Scientist: The target, a bacterial PadR-family transcription regulator, offers a tyrosine on a helix, ringed by side chains of our nanobody.

Target: MRIESDLMRGAGPTAVLKLLDHRHMYGYELVDALAARTDGVLAMGQSTLYPLLYNLEAKGFIEGAWEKAESGRERKYYRLTATGRKRLADETAQWQRLAGAMKEIGVLPLLAGVMA

Starting nanobody: QVQLQESGGGLVQPGGSLRLSCAASGDISSFGMVGWYRQAPGHQRELVAVKFKDEGTIYTESVKGRFTISRDNARKMVYLQMNSLKPEDTAVYYCNAMKADRSDDDDDADFYWGQGTQVTVSS

Here is the predicted structure of the unmutated complex.
């Protein structure tokens, strides 16, 4: 199940910041986690994910470090910065506020799966 | 395998300009990303600029408005025009390119690096 690109542009960065909140990951791990953790709703391929990651890095919300994998190939691992943790907190509050508003209007159910 | 070789580094005074060139040994037109990183002594490599094949261009904040990345696929070249140079721009600059890995055995994109070119900004 795929969501529209406008919604992905809003949700994708927040989801990536949240995944990195607990540990560093490289690009493939993020691709896999986005697909697995959201039943494919926020899945994105490398061609979509890397521009998103580089934009977050350029804004100072995440930082990359180059490490050699066991195969000898270099991997770019990402982790949140202090600024990124603050941004994630702000975005979390915004998503909670938006979700509350959508519940009030009836787009989202007030109780999960019980709205009739 | 694509090999990348940088040139155009050197010593320049603050406020000066340099143009870095990166020659690729093979076709880079299908690569999803080309870019420049830099590394000052005692620091990790940091992103300077990237240009995506089908997306826009991203610059780190400290260089926005001063640096311009470009690519010439026909000549197999990547460039970094650096204007209004500052002492904090002093670093080894590395050309970089990314090819997405589609192998079932691999778990990330292939990244290609040049050997680096020194840029020194001092009076």
């Amino acid at each position: 199940m795929r969501i529209e690109s406008d919604l992905m542009r809003g949700a994708g960065p927040t989801a990536v910041l949240k995944l990195l909140d607990h540990r560093h990951m490289y690009g493939y791990e993020l691709v896999d986690a986005l697909a697995a953790r959201t039943d494919g709703v926020l899945a994105m391929g490398q061609s979509t994910l890397y521009p998103l990651l580089y934009n977050l890095e350029a804004k100072g919300f995440i930082e990359g470090a180059w490490e050699k994998a066991e195969s000898g190939r270099e991997r770019k691992y990402y982790r949140l910065t202090a600024t990124g943790r603050k941004r994630l907190a702000d975005e979390t509050a915004q998503w909670q506020r938006l979700a509350g508003a959508m519940k009030e209007i009836g787009v989202l159910p007030l109780l999960a799966g019980v709205m009739a | 395998q694509v090999q990348l070789q940088e040139s155009g580094g050197g010593l320049v005074q603050p406020g000066g300009s340099l143009r870095l060139s990166c020659a690729a040994s093979g076709d880079i037109s299908s690569f999803g990303m080309v870019g420049w990183y830099r590394q000052a002594p005692g620091h990790q490599r940091e992103l300077v600029a990237v240009k995506f094949k089908d997306e826009g261009t991203i610059y780190t904040e400290s260089v926005k408005g001063r640096f311009t990345i470009s690519r010439d696929n026909a000549r197999k070249m990547v460039y970094l025009q650096m204007n209004s140079l500052k002492p904090e721009d002093t670093a080894v600059y590395y050309c970089n390119a990314m090819k997405a890995d589609r192998s079932d055995d691999d778990d990330d994109a292939d990244f290609y690096w040049g050997q680096g070119t020194q840029v020194t900004v001092s009076s």

Numbering runs sequentially along each chain, without an antibody scheme. What holds them together?

Colleague: Every structure and binding outcome here is computed, and none is measured. That tyrosine, the target's Tyr54, meets binder Met33, Tyr37, Leu47, Val50, Phe52 and Ile58. Nearby, the binder's CDR3 loop reaches target Tyr50, Trp66, Arg73 and Arg75. We compare each variant with the parent, the best design so far.

Scientist: What does Met33Ala + Glu55Gly + Met98Ile + Asp107Glu do?

Colleague: It is predicted to bind far worse. In the parent, these residues contact target Tyr54, Pro51, Tyr50 and Arg75, respectively. The variant has no reliable placement, and no single mutation can be blamed.

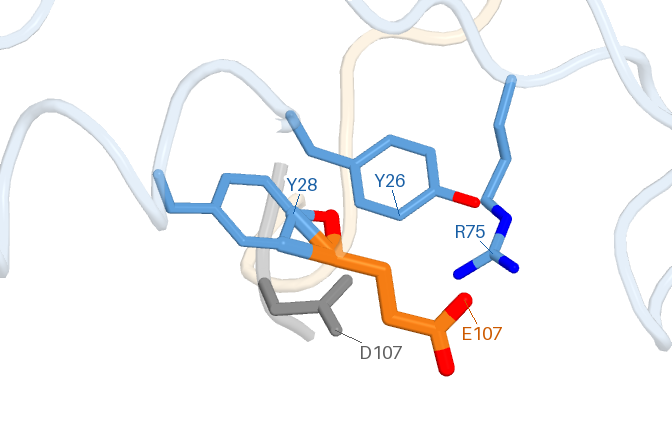
Asp107Glu near target Tyr26, Tyr28 and Arg75, with the old side chain gray, the new orange and the target blue. Throughout, dashed lines are the polar contacts of just the one model drawn; some don't hold up in repeat predictions, and the text doesn't count them.

Scientist: And Asp106Ser, in CDR3?

Colleague: Predicted binding is about the same. Neither side chain holds a lasting target contact, so the charge seems dispensable. The parent stays.

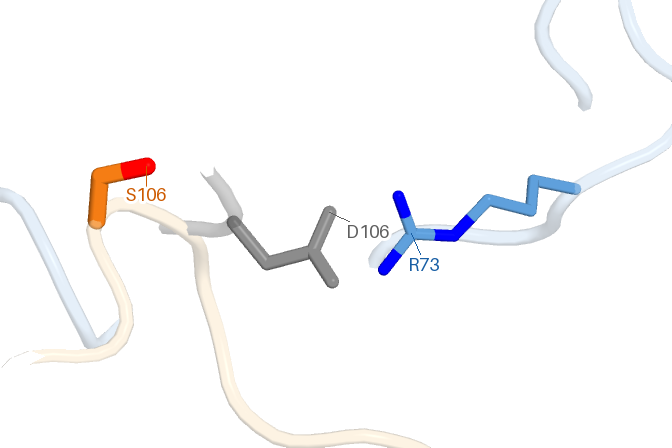
Asp106Ser, shown with target Arg73.

Scientist: What about Tyr59Phe, in CDR2?

Colleague: It matches the parent in silico and isn't kept. Either ring only grazes target Ala58, suggesting that the hydroxyl contributes little.

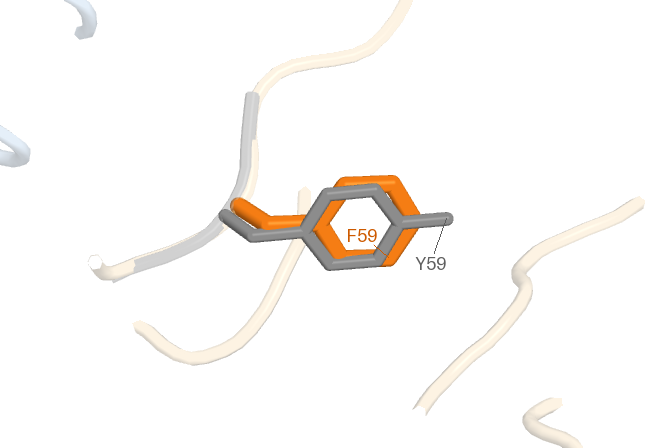
Tyr59Phe, with no target residue close enough to draw.

Scientist: Phe52Ala, in the same loop?

Colleague: That is less likely to bind, by the model. Phenylalanine lies against target Tyr50, Pro51 and Tyr54, while alanine loses them all. Binder Met33 picks up Pro51 and Leu47 picks up target Ala58, but these apparently cannot replace a ring covering that nonpolar patch.

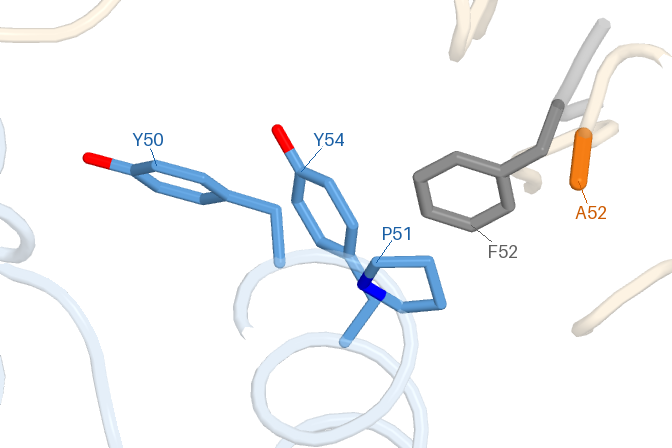
Phe52Ala beside target Tyr50, Pro51 and Tyr54.

Scientist: How does Val50Leu + Phe52His + Asp110Glu fare?

Colleague: It underperforms badly in silico, with no trustworthy complex. The parent's Val50 and Phe52 rest against target Tyr54, and Asp110 forms a salt bridge with target Arg73. Extra bulk, a more polar ring or a longer acid could each disturb that fit.

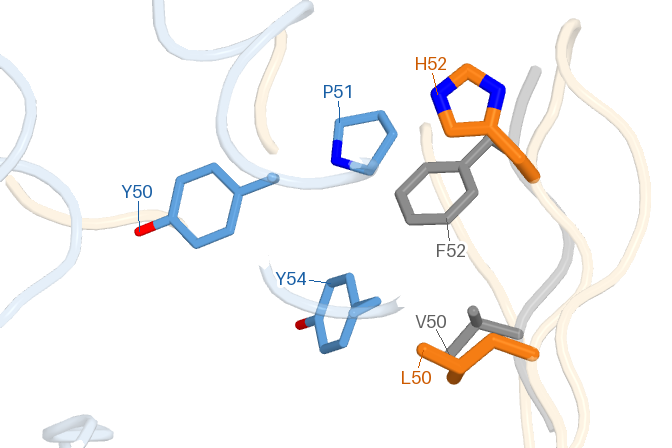
Phe52His and Val50Leu near target Tyr50, Pro51 and Tyr54.

Scientist: Take Phe52Glu + Ile58Ser + Asp108Ser + Phe111Ala.

Colleague: By the model, it is far less likely to bind, and its placement is uncertain. It removes hydrophobic side chains from target Tyr50, Tyr54 and Trp66, along with the aspartate that hydrogen-bonds to Tyr50. Losing so much nonpolar surface is a plausible cause.

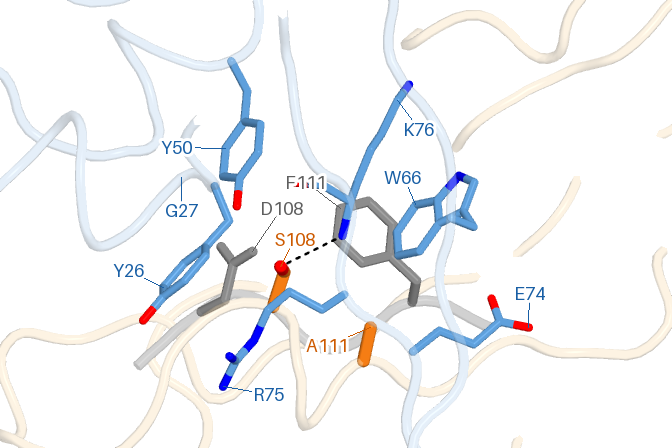
Asp108Ser and Phe111Ala, with target residues including Tyr50, Trp66 and Arg75.

Scientist: What happens with Asp107Glu + Asp108Gly + Ala109Pro?

Colleague: This variant is predicted to bind better and becomes the parent. The salt bridge from position 107 moves from target Arg75 to Arg73. Gly108 gives up contacts with target Tyr26 and Tyr50 but retains the backbone hydrogen bond to Arg73. Pro109 leans on Tyr50, which alanine only brushed, and adds a backbone bond to Arg73, while binder Phe111 leaves Tyr50. Flexible glycine beside rigid proline may suit this loop, though the credit is shared.

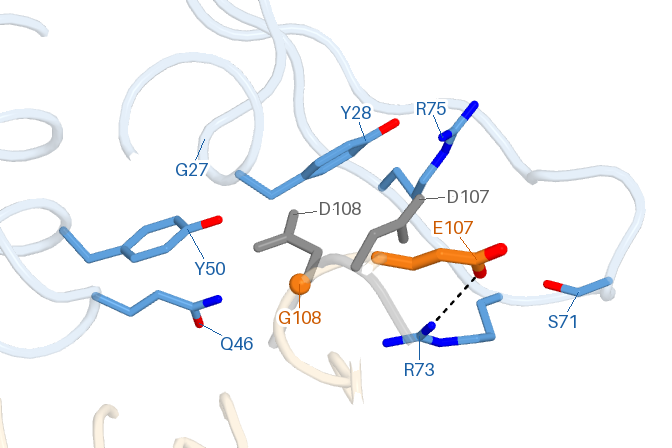
Asp108Gly and Asp107Glu, with target residues including Tyr50, Arg73 and Arg75.

Scientist: From there, Met33Leu + Ile58Tyr + Gly108Phe?

Colleague: It underperforms in silico. Leu33 maintains contact with target Tyr54, but Tyr58 loses it, retaining only target Asn55. Phe108 spreads across target Ala69 and Arg73 through Arg75. Binder Ser-free CDR3 contacts shift too: Asp106 reaches target Gln46, and Glu107 trades its salt bridge for target Tyr28. The losses may outweigh the added surface.

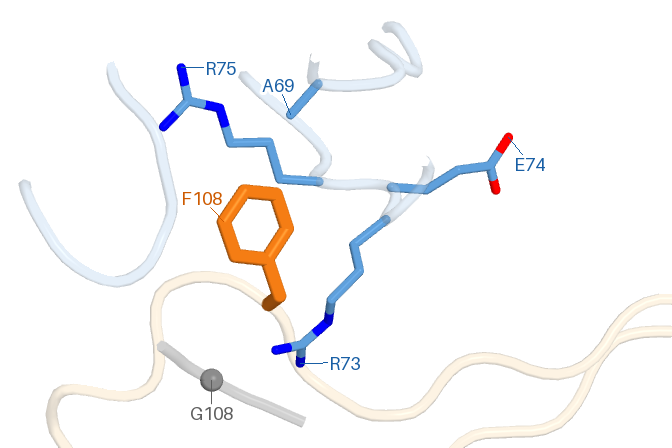
Gly108Phe near target Ala69, Arg73, Glu74 and Arg75, with the old binder laid onto the new pose.

Scientist: And Ile58Thr + Asn96Ile + Asp105Trp?

Colleague: The prediction is much worse binding. Thr58 only skims target Tyr54 and Asn55, where isoleucine fitted closely. In CDR3, Ile96 settles against target Trp66, while Trp105 exchanges a salt bridge with target Arg73 for contacts with Tyr28, Val31 and Gln46. Again, weakening the hold on Tyr54 and Arg73 may be the cost.

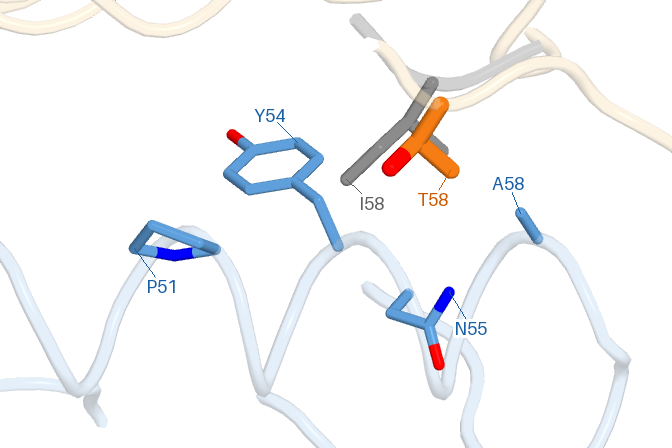
Ile58Thr near target Pro51, Tyr54, Asn55 and Ala58.

Scientist: What about the CDR3 charge reversal Arg102Glu?

Colleague: The model finds it about as likely to bind. Neither residue engages the target steadily, which probably explains the indifference. Arg102 stays.

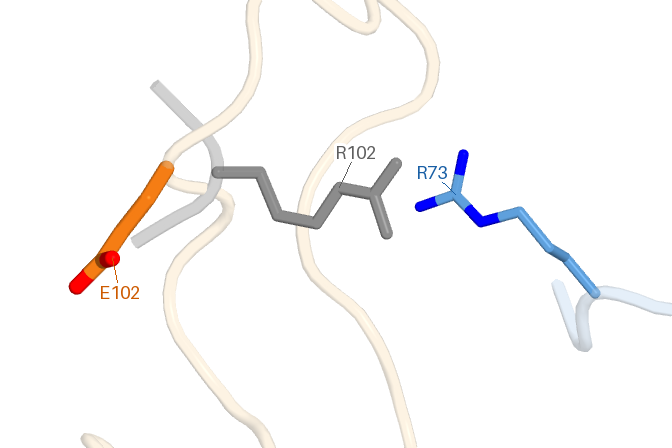
Arg102Glu, shown with target Arg73.

Scientist: Phe111Tyr, near the end of CDR3?

Colleague: It outperforms the parent in silico and is carried forward. Both rings sit against target Trp66. The added hydroxyl is the only change, but the contacts don't explain its benefit.

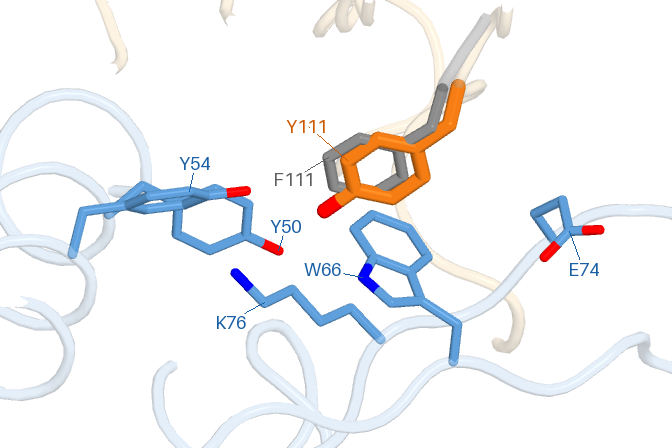
Phe111Tyr among target Tyr50, Tyr54, Trp66, Glu74 and Lys76.

Scientist: How about Ile28Leu + Met33Ala + Ser103Asp?

Colleague: Predicted binding hardly changes, so the parent stands. Binder positions 28 and 103 make no stable contact before or after. Ala33, in CDR1, loses target Tyr54, while binder Tyr111 gains target Lys76. The methionine seems expendable in this setting.

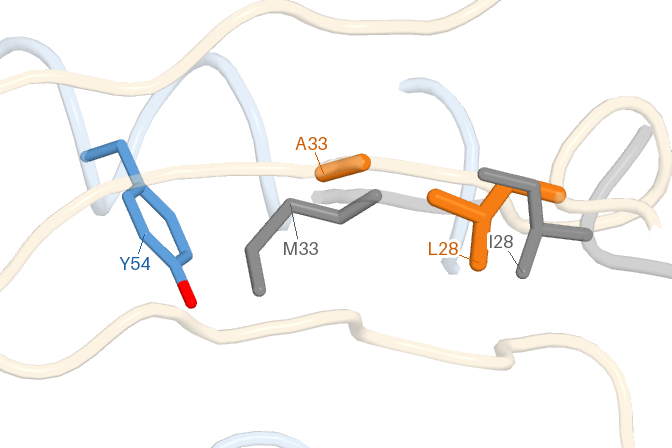
Met33Ala and Ile28Leu, shown with target Tyr54.

Scientist: Then Tyr59Val + Arg102Val + Ser103Met + Asp110Asn?

Colleague: It is far less likely to bind, by the model, and finds no dependable pose. Of the replaced residues, only Asp110 has a firm contact, its salt bridge to target Arg73. Neutralizing it is a reasonable suspect, but the other mutations could alter loop shape.

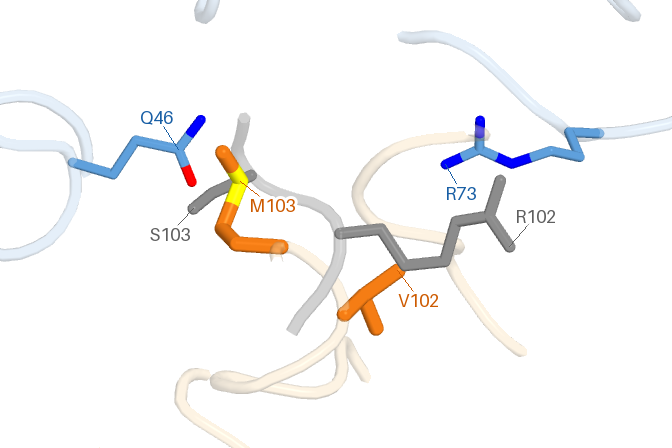
Ser103Met and Arg102Val with target Gln46 and Arg73, the variant laid onto the parent's pose.

Scientist: What comes of Gly56Ile + Ala100Phe + Asp101Ala + Asp106Ser?

Colleague: The variant is more likely to bind, by the model, and becomes the parent. Ile56, in CDR2, reaches target Pro51, which glycine didn't. Phe100 covers target Gln46, Ser47 and Tyr50, where alanine just grazed Gln46, and Ala101 gains a backbone hydrogen bond to Gln46. Ser106 loses a backbone bond to target Tyr28, and binder Trp113 loses packing against target Glu74. Broader coverage of the helix probably helps, though no mutation is isolated.

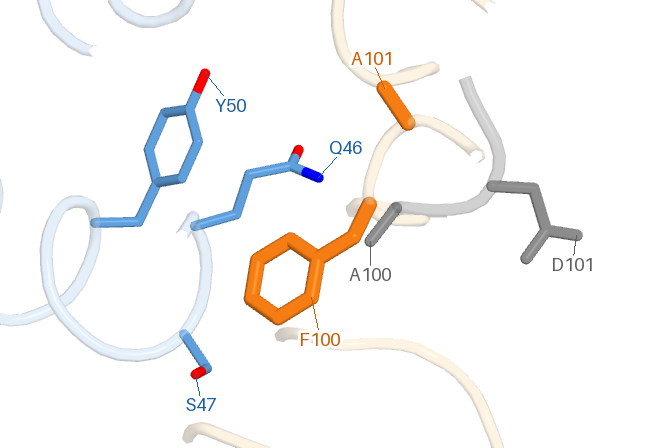
Ala100Phe and Asp101Ala beside target Gln46, Ser47 and Tyr50.

Scientist: And Tyr59Phe + Pro109Gln + Tyr111Phe?

Colleague: That is predicted to bind worse. Gln109 hydrogen-bonds to target Tyr50 and Arg73, replacing proline's nonpolar contact with Tyr50. Phe111 still meets target Trp66, and Phe59 remains peripheral. Undoing the favorable Tyr111 mutation probably contributes, as might losing proline's rigidity.

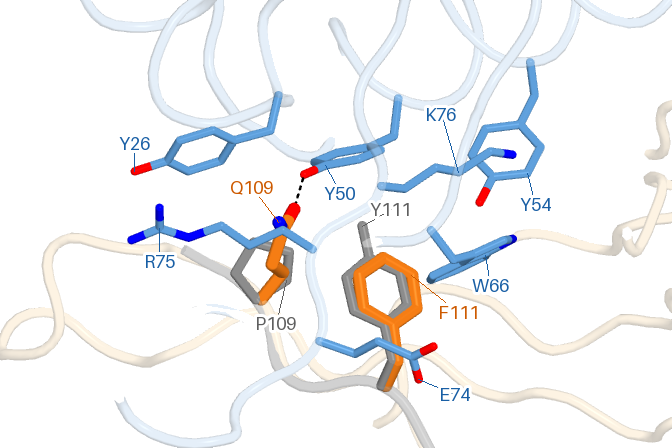
Pro109Gln and Tyr111Phe, with target residues including Tyr50, Tyr54 and Trp66.

Scientist: What of Asn96Pro + Phe100Leu + Ala101Asp + Gly108Phe?

Colleague: It underperforms by a wide margin in silico. Leu100 retains only target Tyr50, Asp101 loses the bond to target Gln46, and Phe108 leaves target Arg73 for the region around Tyr28. Binder Ile56, Met98 and Asp105 also lose contacts, although others appear. Position 96 makes no steady contact either way, but proline could distort the base of CDR3.

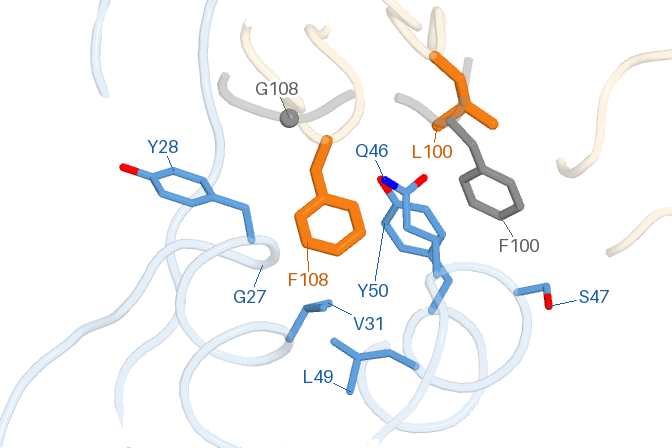
Gly108Phe and Phe100Leu, with target residues including Tyr28, Gln46 and Tyr50.

Scientist: Which design comes out best overall?

Colleague: The one carrying Gly56Ile + Ala100Phe + Asp101Ala + Asp106Ser + Asp107Glu + Asp108Gly + Ala109Pro + Phe111Tyr. It is predicted to bind far better than the start, with a confidently modelled interface.

Final nanobody: QVQLQESGGGLVQPGGSLRLSCAASGDISSFGMVGWYRQAPGHQRELVAVKFKDEITIYTESVKGRFTISRDNARKMVYLQMNSLKPEDTAVYYCNAMKFARSDDSEGPDYYWGQGTQVTVSS

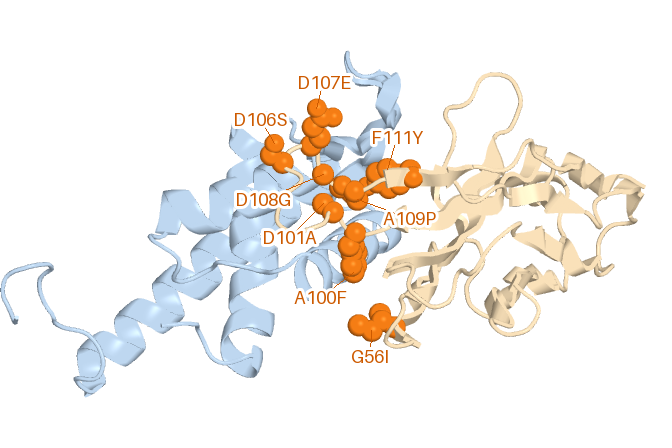
The final complex, with the target pale blue, the binder pale orange and the changed side chains as orange spheres.

Scientist: So what does this target want from a binder?

Colleague: The predictions favor hydrophobic cover over target Tyr50, Pro51 and Tyr54. Binder Phe52 has the most direct support, joined by Val50, Ile56, Ile58, Met98, Phe100 and Pro109. Framework Tyr37 hydrogen-bonds to target Tyr54 and Lys76 and surrounds target Trp66 together with Trp113 and Tyr111, where tyrosine is preferred to phenylalanine. Around target Arg73, the favored design has acids at binder positions 105, 107 and 110, plus glycine at 108.

The predictions argue against stripping the ring from binder position 52. They also disfavor replacing Ile58, putting phenylalanine at 108 and neutralizing the acids facing Arg73, although that evidence comes only from combined mutations.